A leucine on a loop of the target, ADP-ribose glycohydrolase OARD1, offers a nonpolar foothold in a site that also holds glycine-rich backbone, a hydrophobic stretch of helix and several arginines.

Target sequence: MASLLNEDPERSRITYVKGDLFACSKTDSLAHCISEDCRMGAGIAVLFKKKFGGVQELLNQQKKSGEVAVLKRDGRYIYYLITKKRASHKPTYENLRKSLEAMKSHCLKNGVTDLSMPRIGCGLDRLQWENVSVIIEEVFEATDIKITVYTL

Starting binder, a 70-residue miniprotein: MLSFEELVELEKELLSIIGIDQDSEEEEEIQYFAEHLEGFKNGDRQQLRIYFYGATESHIDKMIELARQN

Predicted structure:
Amino acid sequence: MASLLNEDPERSRITYVKGDLFACSKTDSLAHCISEDCRMGAGIAVLFKKKFGGVQELLNQQKKSGEVAVLKRDGRYIYYLITKKRASHKPTYENLRKSLEAMKSHCLKNGVTDLSMPRIGCGLDRLQWENVSVIIEEVFEATDIKITVYTL
Amino acid sequence: MLSFEELVELEKELLSIIGIDQDSEEEEEIQYFAEHLEGFKNGDRQQLRIYFYGATESHIDKMIELARQN
């Protein structure tokens, strides 16, 4: 019955899963936040660097705060939301929103329907998930993109 | 107070606990690590979980022990 229904207009809602982000569906695109210098020296970014490499490829894209850098890996996209200039800086909600808008645009142009991510901006970057989640909902409101947020 | 080289080695050892073989000598990255080290020594498990994503409770126990030796 439910498996044959068309898209529910509320499909942009965030779904929460407790578990390992990297065990998500192999067809899901992934997202996390980094700095313009692409250091990826702490937090979940270290695992993205280990699993997907591509640091020079990301640097060559020359993305600034408020933009997004992208790698294509195994038929899906890995999104690097650029939210701050240096690894030790703190992001702003404004730059996070701009980066999310850029990611949304890339997703729509490239047929991405499923995104998996951590609680972006909320670990070492110390943004509040209550505020970040509202921004995510607003940015993706008019899309059918499904967002899954993984927590440990 | 640990030297730069000691900080590089300590972070490398901590990362190896979770299976990451990464060696950074970038001053800004090591300075960032150093800013968190006091919390690690004090047993701030949440800070460790955030800094070392995916660390189990057993990993965190080892990390605290190692940090306190330095």

All complexes here are modeled, and all binding outcomes are predictions rather than measurements. Each variant is made from the baseline, the best design so far, and compared with it.

I20L+E26W weakens predicted binding relative to the baseline. Binder loop residue I20 rests against target V46 and L47, while E26, also in a loop, forms a salt bridge with target R39. The variant cannot be placed reliably. Either the reshaped hydrophobic contact or the lost charge could be responsible.

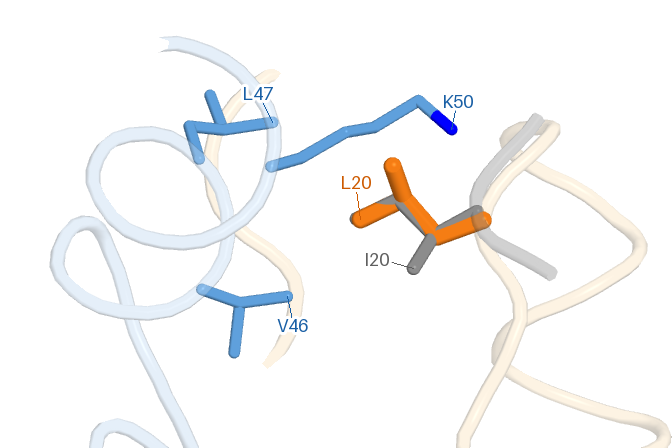
I20L near target V46, L47 and K50, with the old side chain gray, the new one orange and target residues blue. These views use one predicted model apiece and draw its polar contacts as dashes; the text counts only contacts that most of the models share.

E11I+Y53R makes the modeled interaction far weaker. E11, in the binder's first helix, only grazes target G41, whereas loop residue Y53 lies against target G43, I44, L47 and L152. No dependable pose emerges. Arginine seems ill suited to that nonpolar patch, although this pair cannot separate the two changes.

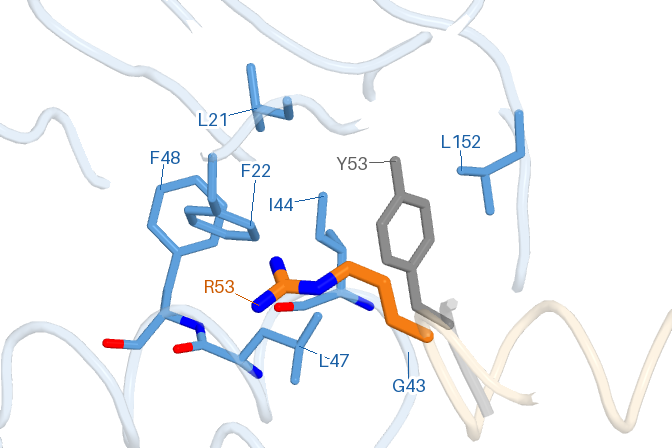
Y53R, overlaid on the baseline pose, among target residues including G43, I44, L47 and L152.

For E26G+Y32Q, predicted affinity declines. Glycine removes the salt bridge to target R39, and glutamine replaces a ring in the second helix that contacts target A42 and S88. The new arrangement is uncertain, and either loss may contribute.

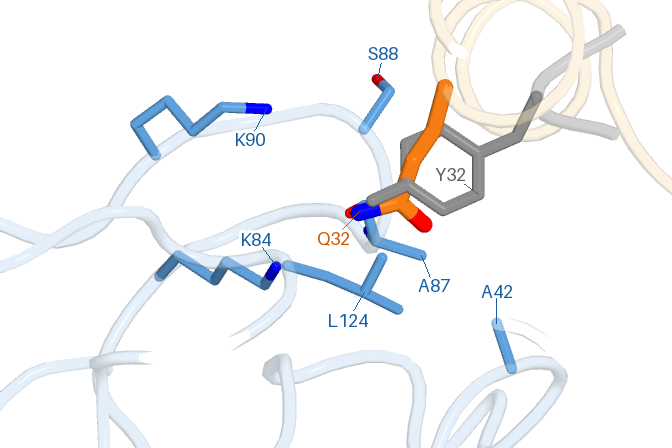
Y32Q with target A42, K84, A87, S88, K90 and L124.

With H36I, the binder is expected to rank far below the baseline. H36, in the second helix, makes only glancing contact with target L124, and the variant has no convincing placement. So marginal a contact does not explain so large a loss.

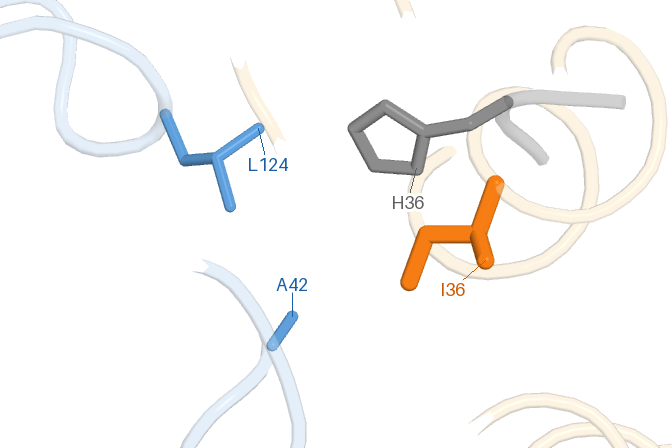
H36I beside target A42 and L124.

Y32L+Y53L is set aside, as it is predicted to bind far worse. Leucine keeps both binder positions hydrophobic but lacks the broad rings that meet target A42 and S88 in one place and the I44 patch in the other. The pose is unresolved. Hydrophobicity alone appears insufficient at one or both positions.

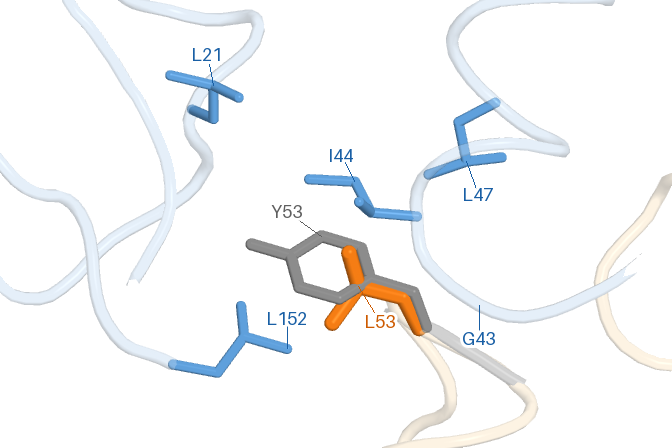
Y53L, overlaid on the baseline pose, with target L21, G43, I44, L47 and L152.

Y51S greatly weakens computed binding. Y51, in the binder's third helix, sets its side chain against target A42 and L124 while its backbone hydrogen-bonds to that of target G43. Serine could in principle keep that bond, yet gives no reliable complex, suggesting that the ring helps hold the backbone in place.

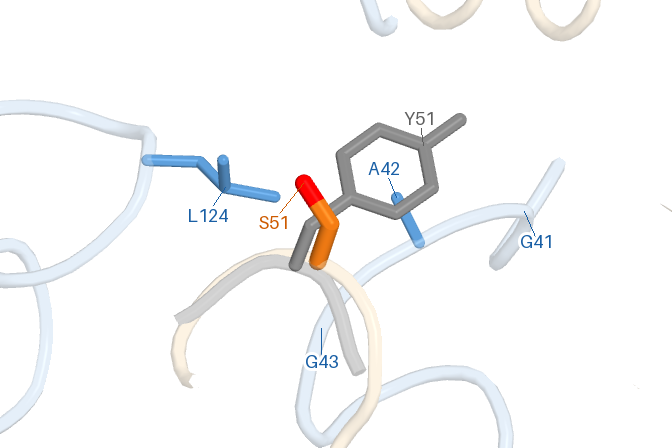
Y51S, overlaid on the baseline pose, with target G41, A42, G43 and L124.

Relative to the baseline, Y51N makes the predicted interaction far weaker. Asparagine is larger than serine but still short and polar, and its placement is also uncertain. It probably cannot cover target A42 and L124 as tyrosine does.

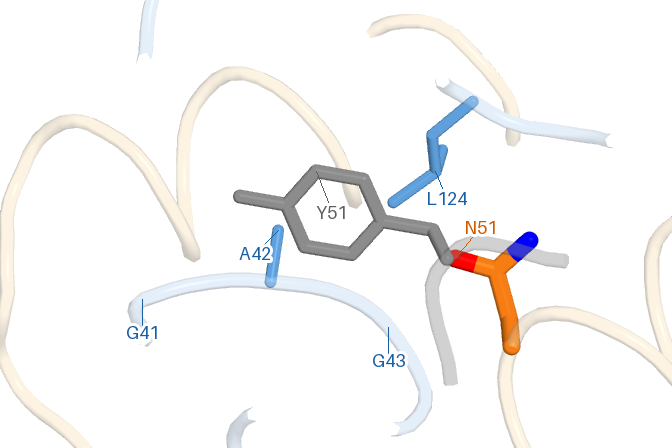
Y51N near target G41, A42, G43 and L124.

For E28D, predicted affinity holds about steady. E28, in the second helix, forms a salt bridge with target R86 and a hydrogen bond with S88, but sits near the like charge of target D37. The shorter aspartate keeps only the bridge, so the lost bond and the relieved repulsion may cancel. The baseline retains E28.

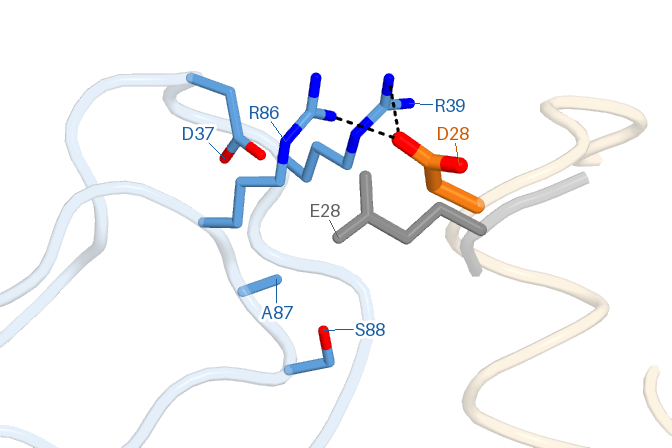
E28D among target D37, R39, R86, A87 and S88.

With Y53R alone, the binder is predicted to rank far below the baseline. As in the earlier pair, no trustworthy pose results, so this change is damaging even without E11I. A flexible, charged side chain is presumably a poor substitute for a ring against target I44, L47 and L152.

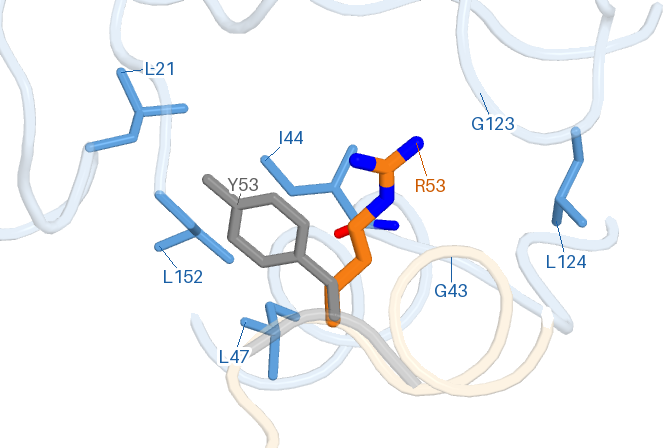
Y53R, overlaid on the baseline pose, with target residues including I44, L47, L124 and L152.

I50D is predicted to bind better and is carried forward. At this third-helix position, aspartate lies against target G123 and L124 just as isoleucine does, so the contacts do not explain the gain. An acid may suit a target loop that also carries R126, although no salt bridge appears in this model.

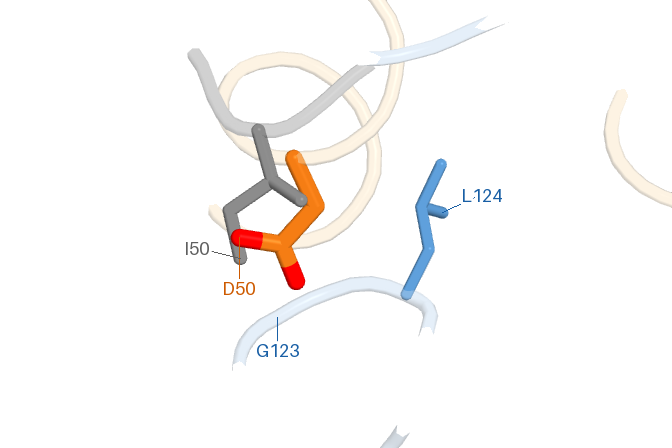
I50D beside target G123 and L124.

E26I+E29S sharply weakens predicted binding relative to the new baseline. There, binder E26 pairs with target R39, and E29, in the second helix, rests on target G41. The variant removes both acids and has no well-defined pose. Lost attraction to the arginine is plausible, but the smaller side chain at 29 could matter too.

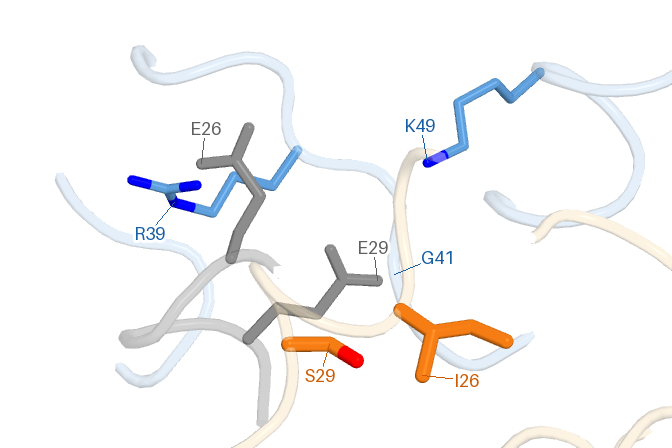
E26I+E29S, overlaid on the baseline pose, with target R39, G41 and K49.

E26D+Q47L makes the modeled interaction stronger, and both changes join the baseline. Binder D26 keeps the salt bridge to target R39 and adds close packing against it. In the third helix, binder L47 brushes target L124 and R126, where glutamine has no steady contact. Elsewhere, binder E28 now meets target R39, and binder D50 gains a salt bridge to target R126. The improvement may reflect a better fit around both arginines, but neither change can be credited alone.

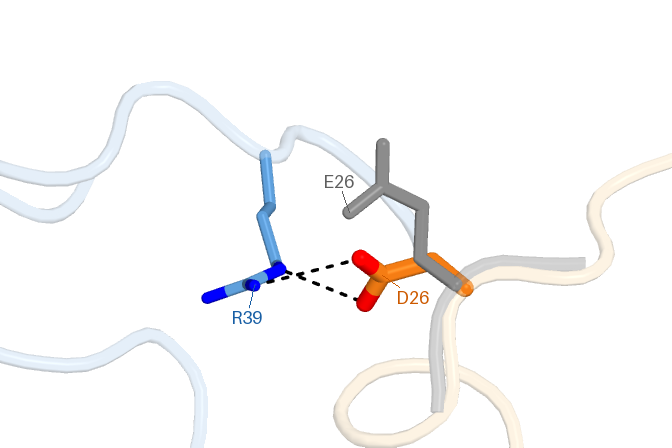
E26D beside target R39.

For D26L+L47I, predicted affinity declines steeply. Leucine cannot pair with the charge of target R39, and isoleucine alters the branching of a side chain lightly touching target L124 and R126. The new contacts cannot be established. Every variant lacking an acid at binder position 26 has fared worse, though always with a second change present.

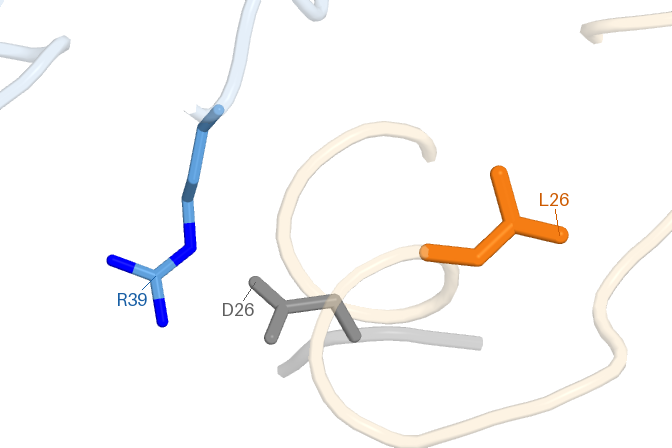
D26L, overlaid on the baseline pose, with target R39.

With Y51L, the binder is expected to rank far below the baseline. Leucine offers a nonpolar side chain for target A42 and L124, yet like serine and asparagine it yields no reliable placement. Together, the three replacements suggest a need for tyrosine's size and flat shape.

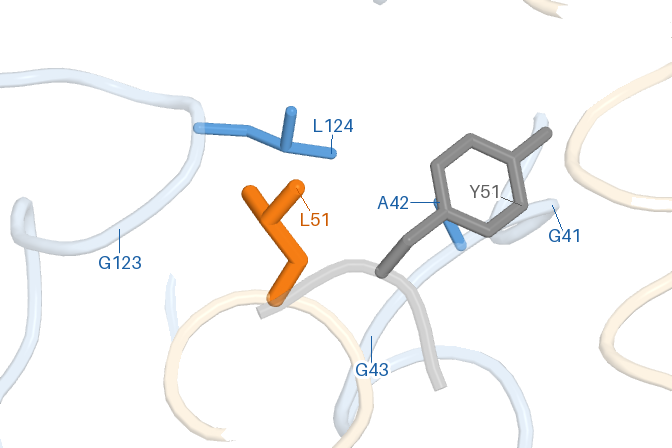
Y51L with target G41, A42, G43, G123 and L124.

E11R is computed to bind better and enters the baseline. Where glutamate only skims target G41, arginine forms a hydrogen bond to its backbone. The likely advantage is a long side chain that can donate to a carbonyl oxygen, which a carboxylate cannot do.

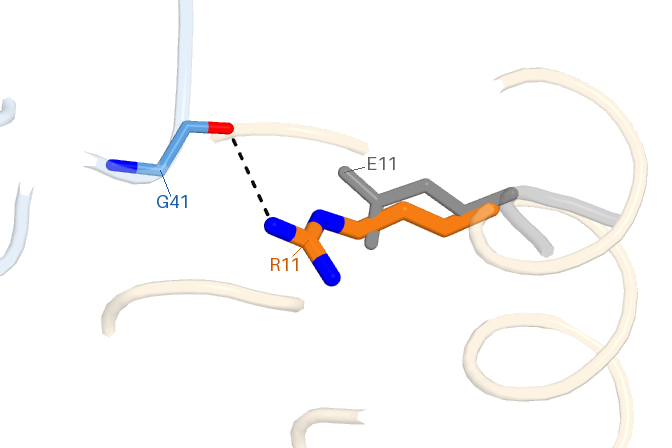
E11R beside target G41.

L47Y weakens predicted binding relative to the baseline. Tyrosine at this binder position keeps the faint contact with target R126 but loses that with L124, and binder Y51 also loses its packing against target L124. The larger ring may disturb the neighboring fit, and leucine stays.

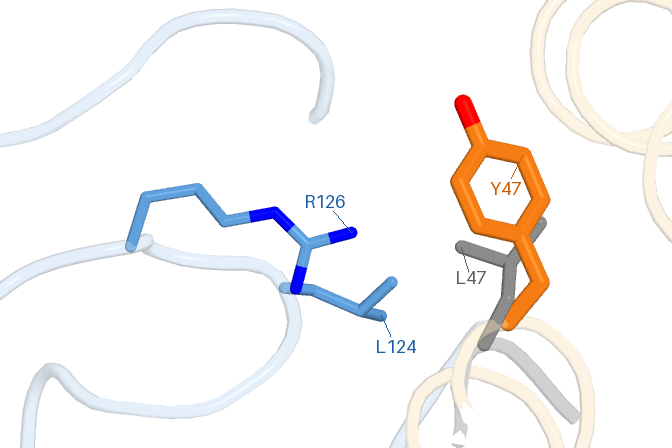
L47Y near target L124 and R126.

The best design overall carries E11R+E26D+Q47L+I50D. It is predicted to bind far better than the start, and its interface is modeled with confidence.

Final sequence: MLSFEELVELRKELLSIIGIDQDSEDEEEIQYFAEHLEGFKNGDRQLLRDYFYGATESHIDKMIELARQN

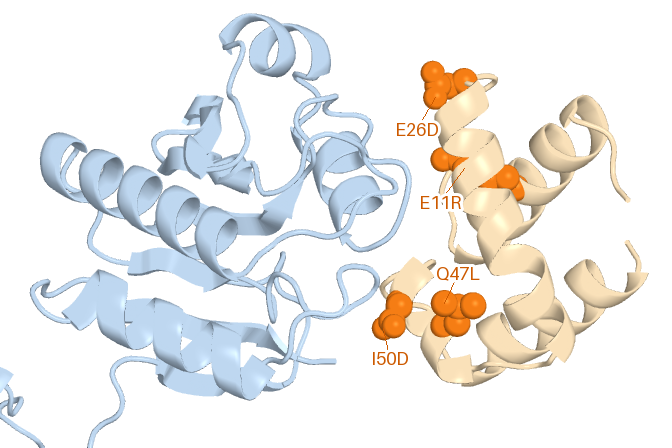
The whole final complex, with the target pale blue, the binder pale orange and side chains that differ from the start as orange spheres.

The predictions favor a binder built around two tyrosines: Y51 against target A42 and L124, with its backbone bonded to target G43, and Y53 over target I44, L47 and L152. Binder I20 extends the nonpolar contact along the target helix, and Y32 rests on target S88, though neither is tested alone.

Around these, the models favor acids facing the target's arginines: D26 at R39, D50 at R126, and either glutamate or aspartate at binder position 28 for R86. They also prefer arginine at binder position 11 to reach the backbone of target G41, and leucine over tyrosine at binder position 47. They argue against small, aliphatic or charged substitutes for the two central tyrosines, against removing the acid at 26, and against assuming that a lightly contacting residue such as binder H36 is free to change.